Substitutions in a nanobody against antibiotic biosynthesis monooxygenase

The target, antibiotic biosynthesis monooxygenase: MRAMTVVKFKPKPGMEEEFEALYKSLKREFDGLRRMSLVKSTDGGYFGVGEWDSFDHLVAARQAMQDNLDKFRHTLSSFSEDMGVTDAMSGNVAFRWKFDGAVNGQ

The starting nanobody binder, numbered sequentially along its chain like the target: DVQLVESGGGLVQAGGSLGLSCAASGTIMSLSVMGWYRQAPGKQREMVATSLTEKRLEYADSAKGRFTISRDNAKNTVYLQMNSLKPEDTAVYYCNYNKDVIFEDSKSYWGQGTQVTVSS

All structures and binding outcomes described here were computed rather than measured.

Trial 1. With leucine in place of Val33, tyrosine in place of Arg56, aspartate in place of Asn98 and asparagine in place of Asp105, the binder ended up with far weaker predicted binding. No reliable complex emerged. Val33 and Asn98 had made no steady contact, whereas Arg56 had rested on the target's Val59 and Asp105 had hydrogen-bonded to its Gly84, Val85 and Thr86. The loss could not be traced to one substitution, and the starting design was kept.

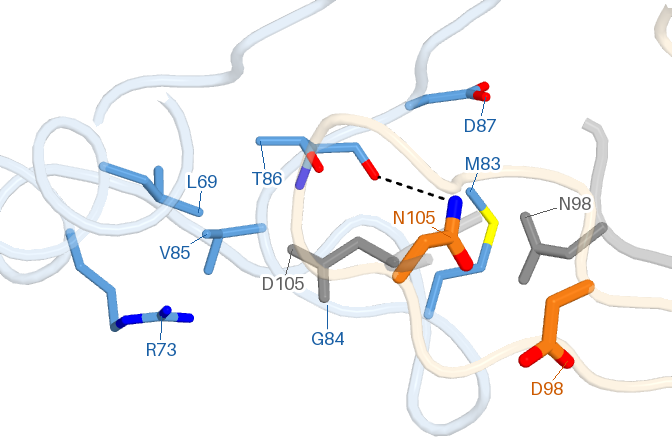
Asparagine in place of Asp105 and aspartate in place of Asn98, with old side chains gray, new ones orange and target residues, including Gly84 to Asp87, blue. Here and below, any dashes link polar atoms that lie close in one sampled model; the discussion ignores those that don't recur across predictions.

Trial 2. Applied to the starting design, isoleucine in place of Met29 and phenylalanine in place of Leu31 favored predicted binding. Within CDR1, position 29 lost its contact with the target's Met89, while Phe31 covered the same target residues as leucine: Phe55 on a helix and Ser90, Gly91 and Asn92 on a strand. A flat ring may suit the surface that glycine leaves open. The binder's Thr53 and Arg56 also gained contacts with the target's Val59 and Ala60, respectively. Both substitutions were carried forward.

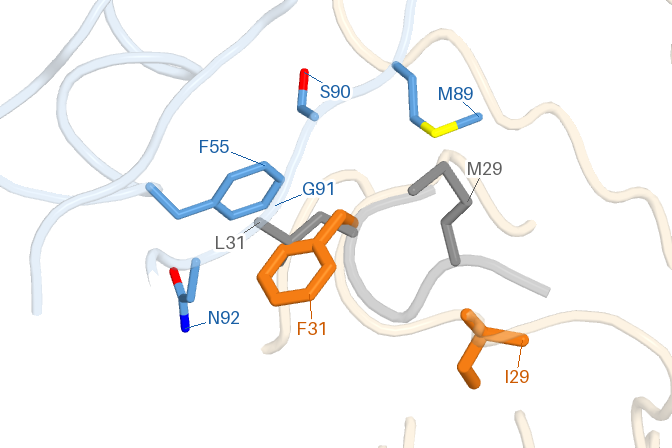
Phenylalanine in place of Leu31 and isoleucine in place of Met29, with target Phe55 and Met89 to Asn92.

Trial 3. Asparagine in place of Ser30, valine in place of both Leu52 and Thr53, and phenylalanine in place of Ile102 were together predicted to weaken binding greatly. Ser30 had only grazed the target, but Leu52 and Thr53 had lain against its helix around Val59, and Ile102 against its Leu58, Arg62 and Met65. A rigid ring at 102 may have been too bulky, though the lack of a dependable model left this uncertain.

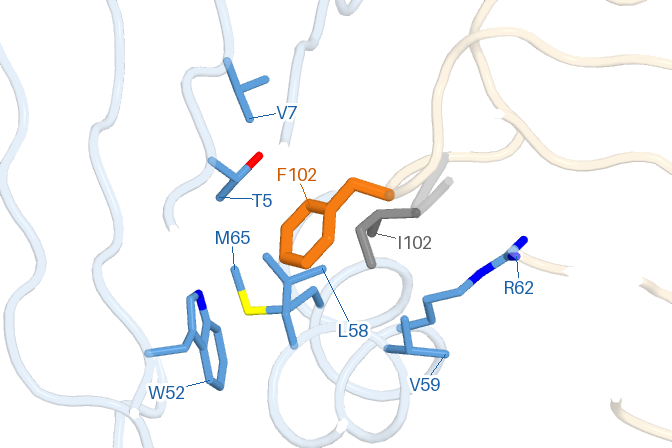
Phenylalanine in place of Ile102, with target Leu58, Arg62 and Met65.

Trial 4. Compared with the best design so far, the binder carrying alanine in place of both Ser32 and Leu52, phenylalanine in place of Arg56 and glycine in place of Asp105 showed a gain in predicted affinity. Position 32 remained without steady contact, and Ala52 only skimmed the helix. Phe56 gave up a salt bridge to the target's Asp56 but kept a nonpolar face against its Val59 and Ala60. Gly105 retained just the backbone hydrogen bond to the target's Gly84. Nearby, the binder's Lys99 and Ser106 gained hydrogen bonds to the backbone of target Ala88, and Ser106 also to Asp87. Glycine may have let CDR3 settle along this strand. The whole set was carried forward.

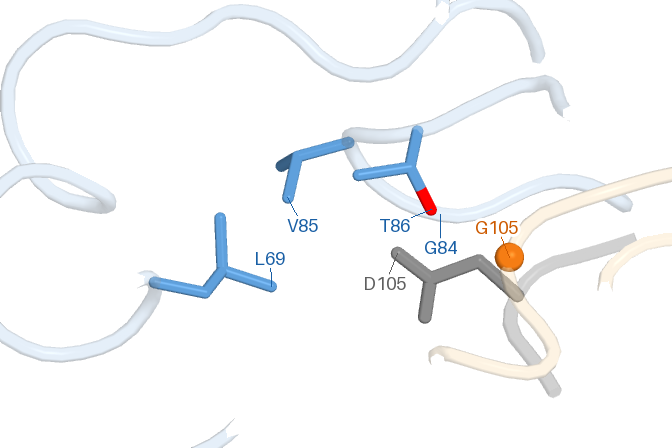
Glycine in place of Asp105, with target Gly84, Val85 and Thr86.

Trial 5. The binder was modified with leucine in place of Phe103 and serine in place of Gly105, and its predicted affinity fell steeply from that of the best design so far. Phe103 had occupied a largely nonpolar site formed by the target's Val7, Met65, Gln66, Leu69 and Thr86. Leucine may have underfilled it, or serine may have disturbed the backbone pairing with target Gly84, but no credible complex was available to tell.

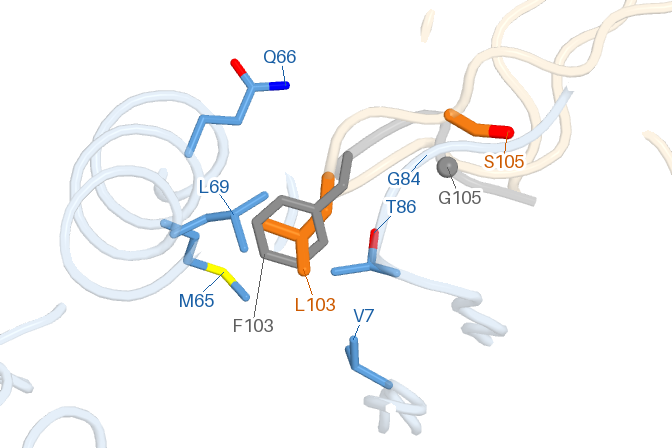
Leucine in place of Phe103 and serine in place of Gly105, with target Val7, Met65, Leu69 and Gly84.

Trial 6. With tyrosine in place of Phe56 and tryptophan in place of Phe103, the binder ended up with much poorer predicted binding than the best design so far. It could not be placed reliably on the target. Both substitutions added bulk and a polar group to rings that had faced mostly nonpolar target surfaces, around Val59 and Met65 respectively. Aromatic character alone appeared insufficient at one or both positions.

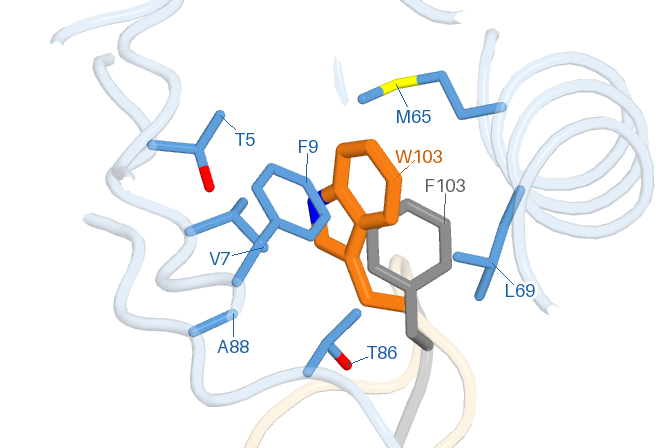
Tryptophan in place of Phe103, with target Val7, Phe9, Met65 and Leu69.

Trial 7. Applied to the best design so far, serine in place of Thr53 favored predicted binding. Threonine, in CDR2, had touched the target's Phe55 and Val59, whereas serine touched only Val59. The lost contact did not itself explain the gain, although shedding a methyl group may have eased crowding against the helix. Ser53 was carried forward.

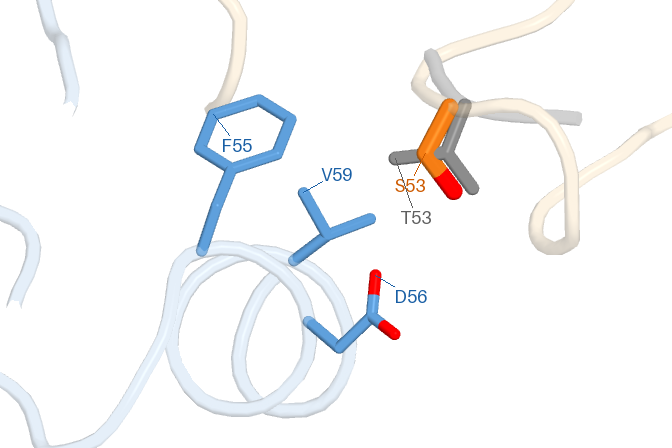
Serine in place of Thr53, with target Phe55, Asp56 and Val59.

Trial 8. Leucine in place of Val101 was predicted to weaken binding greatly relative to the best design so far. Both of these CDR3 residues lay against the target's Phe55 and made a backbone hydrogen bond with its Arg62, so the contacts offered no explanation. Valine is shorter and branches nearer the backbone, which may have suited the space or the loop's shape.

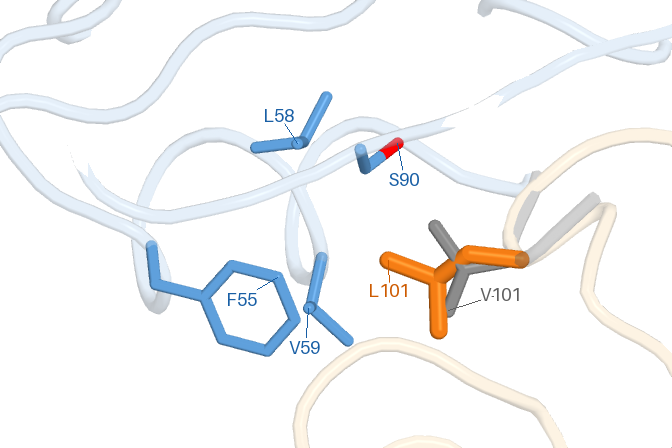
Leucine in place of Val101, with target Phe55, Leu58, Val59 and Ser90.

Trial 9. Compared with the best design so far, the binder carrying valine in place of Ser53, arginine in place of Lys99, glutamate in place of Asp100 and proline in place of Gly105 showed a large loss of predicted affinity. No trustworthy complex resulted. Lys99 had formed a salt bridge with the target's Asp87, and Asp100 a hydrogen bond with its Thr86. Their replacements kept the charges but changed their reach. Proline, which restricts the backbone and lacks an amide hydrogen, may also have broken the pairing with target Gly84, and valine restored branching at 53.

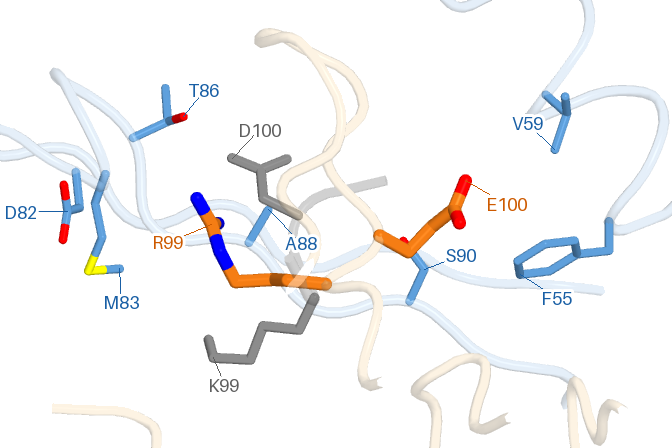
Arginine in place of Lys99 and glutamate in place of Asp100, with target Asp82, Thr86 and Ala88.

Trial 10. The best design so far was modified with threonine in place of Phe31 and methionine in place of Ile102, and its predicted affinity fell sharply. Thr31 hydrogen-bonded to the backbone of the target's Ser90 but no longer reached its Asn92. Met102 kept isoleucine's contacts, while the binder's Lys99 lost its hydrogen bond to target Ala88. A small polar side chain may have been a poor exchange for the ring, though methionine's flexibility could also have contributed.

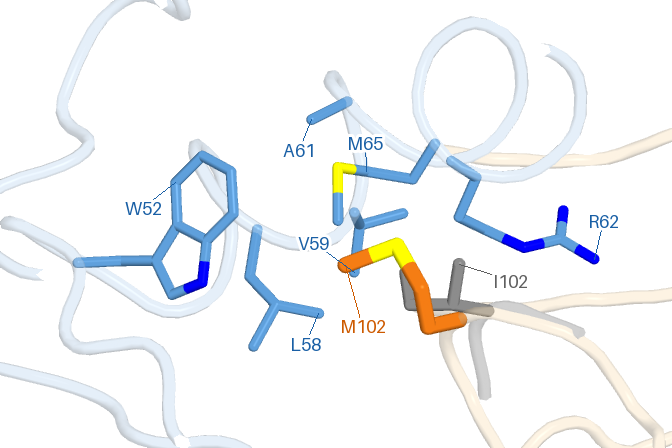
Methionine in place of Ile102, with target Leu58, Arg62 and Met65.

Trial 11. With serine in place of Lys107, the binder ended up with far weaker predicted binding than the best design so far. Lysine had only brushed Asp82 and Met83 in a target loop, and serine made no steady contact. However, the neighboring Ser106 lost its hydrogen bonds to the backbone of target Thr86 and Ala88. Lysine may have helped to position CDR3, perhaps through attraction to the acidic residues nearby.

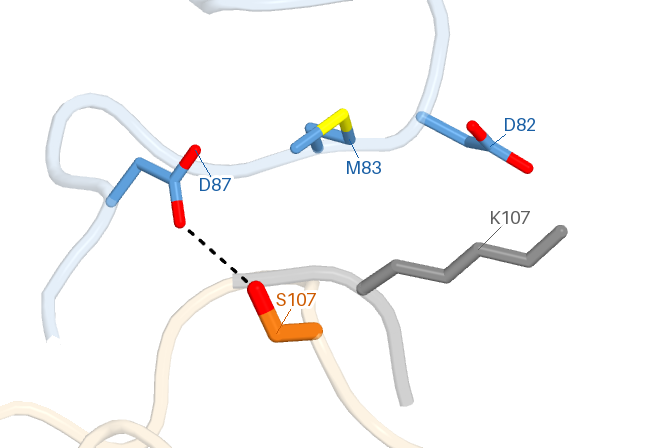
Serine in place of Lys107, with target Asp82, Met83 and Asp87.

Trial 12. Applied to the best design so far, tryptophan in place of Ala52 and lysine in place of Gly105 strongly disfavored predicted binding. Trp52 pressed against the target's Arg62, which lost its hydrogen bond to the binder's Val101 and its salt bridge to Glu104. Lys105 lost the backbone bond to target Gly84, and Lys99 its bond to target Ala88. CDR2 gained some contact with the helix, but the added bulk appeared to dislodge CDR3.

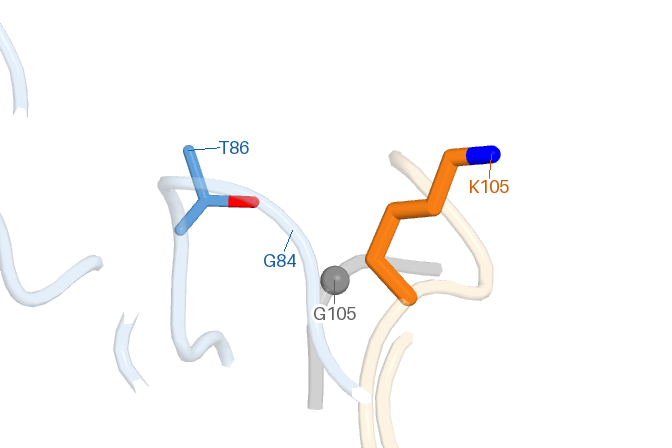
Lysine in place of Gly105, with target Gly84 and Thr86.

Trial 13. Isoleucine in place of Phe31, serine in place of Phe56, glycine in place of Asp100 and aspartate in place of Ser108 were together predicted to weaken binding greatly relative to the best design so far. The complex could not be modelled convincingly. The set removed rings from the target's Phe55 and Val59, deleted the side chain bonded to its Thr86 and put a negative charge near its Asp82. Any of these might have been costly.

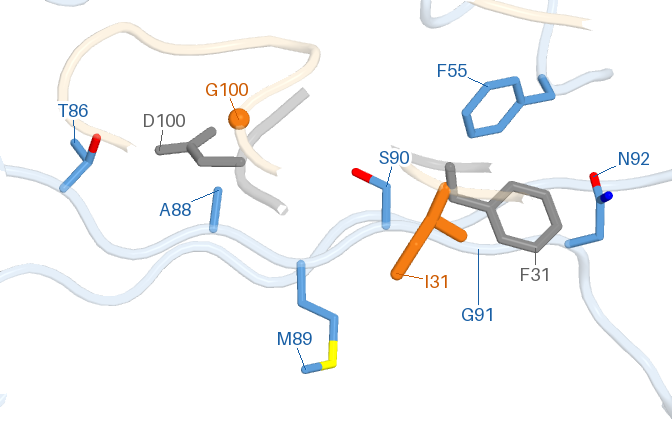
Isoleucine in place of Phe31 and glycine in place of Asp100, with target Phe55, Thr86, Ala88 and Gly91.

Trial 14. Compared with the best design so far, the binder carrying leucine in place of both Val33 and Phe103, tyrosine in place of Phe56 and lysine in place of Ser108 showed a large loss of predicted affinity. Positions 33 and 108 remained peripheral. Leu103 met the same target residues as phenylalanine, though perhaps less snugly. Tyr56 kept the target's Val59 but lost its Arg62, and the binder's Ser106 lost hydrogen bonds to target Thr86 and Asp87, suggesting a looser hold on the strand.

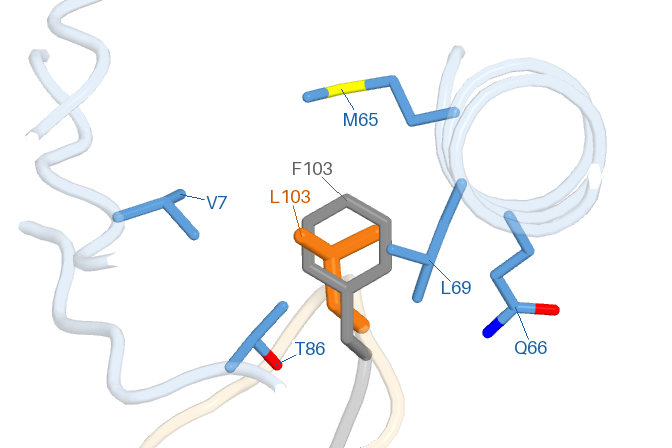
Leucine in place of Phe103, with target Val7, Met65, Gln66, Leu69 and Thr86.

Trial 15. The best design so far was modified with leucine in place of Val33, arginine in place of both Lys55 and Lys99, and aspartate in place of Gly105, and its predicted affinity fell. Leu33 remained marginal, and the arginines preserved the salt bridges to target Asp56 and Asp87. Asp105 regained hydrogen bonds to target Val85 and Thr86. However, the binder's Ser106 lost its bonds to the backbone of target Thr86 and Ala88, and position 99 lost its bond to Ala88. Aspartate's contacts may have come at its neighbors' expense.

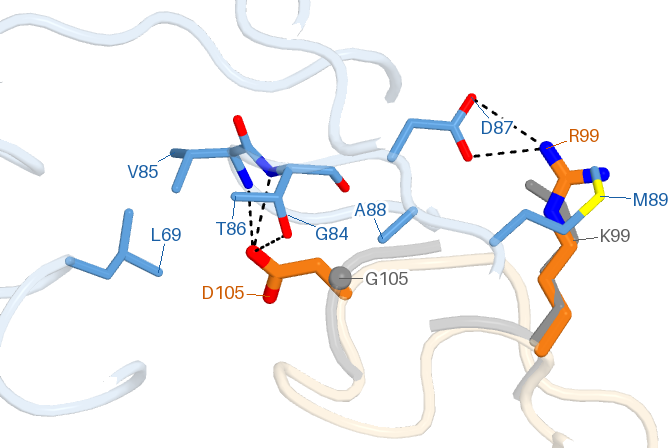
Aspartate in place of Gly105 and arginine in place of Lys99, with target Gly84 to Met89.

Trial 16. With valine in place of Phe31, glycine in place of Ala52, histidine in place of Phe103 and leucine in place of Ser108, the binder ended up with much poorer predicted binding than the best design so far. No dependable complex was obtained. Ala52 and Ser108 had made only glancing contacts, so the likelier causes were the smaller side chain at 31 and the polar ring facing the target's Val7, Met65 and Leu69.

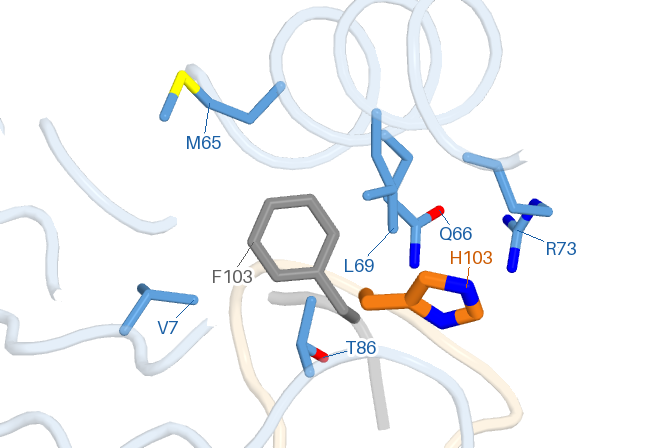
Histidine in place of Phe103, with target Val7, Met65, Gln66 and Leu69.

Trial 17. Applied to the best design so far, methionine in place of Phe31 strongly disfavored predicted binding. Methionine still reached the target's Phe55, Gly91 and Asn92 but lost its Ser90. Made alone, this substitution suggested that the site preferred a broad, rigid ring to a flexible chain of similar hydrophobicity.

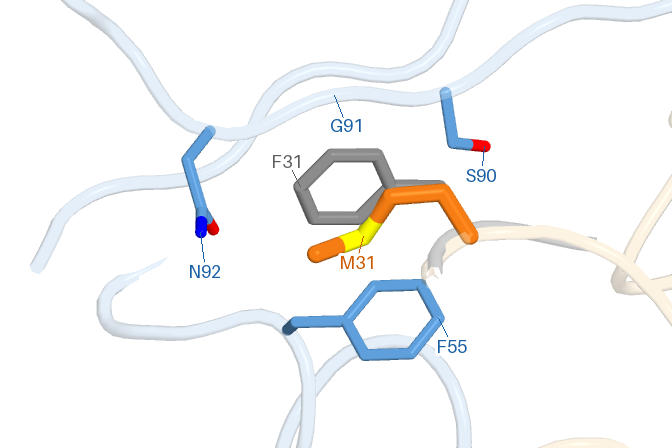
Methionine in place of Phe31, with target Phe55, Ser90, Gly91 and Asn92.

The best design overall came from trial 7 and was predicted to bind far better than the start. It carried the substitutions Ile29, Phe31, Ala32, Ala52, Ser53, Phe56 and Gly105.

Its sequence: DVQLVESGGGLVQAGGSLGLSCAASGTIISFAVMGWYRQAPGKQREMVATSASEKFLEYADSAKGRFTISRDNAKNTVYLQMNSLKPEDTAVYYCNYNKDVIFEGSKSYWGQGTQVTVSS

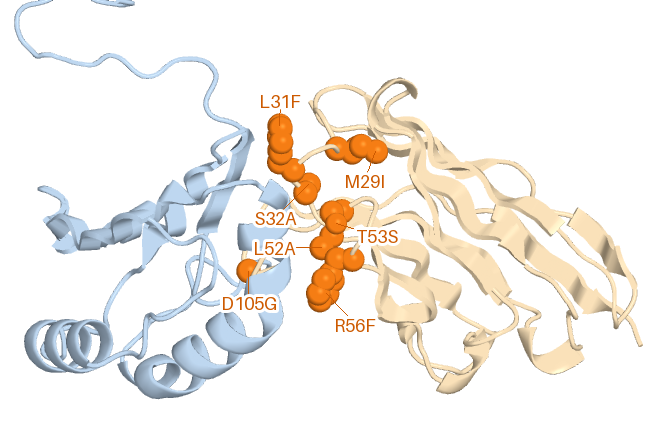
The whole final complex, with the target pale blue, the binder pale orange and side chains that differ from the start as orange spheres.

The predictions favored a binder whose CDR3 spanned the target's helical surface and adjoining strand. Its nonpolar core was a compact Val101 on target Phe55, Ile102 against Leu58 and Met65, and Phe103 among Val7, Met65 and Leu69. Around these, the binder's Lys99 and Glu104 formed salt bridges with target Asp87 and Arg62, while Asp100, Gly105 and Ser106 hydrogen-bonded along the target's Gly84 to Ala88. Outside CDR3, the predictions favored phenylalanine at 31 over target Phe55 and Gly91, small residues at 52 and 53, and phenylalanine at 56 on target Val59, with Lys55 paired to target Asp56.

The clearest changes to avoid, each disfavored on its own, were methionine at 31, leucine at 101 and serine in place of Lys107. The predictions also ran against bulk at 52, any side chain tried in place of Gly105, and smaller, larger or more polar replacements for Phe103, although these were tested only alongside other substitutions.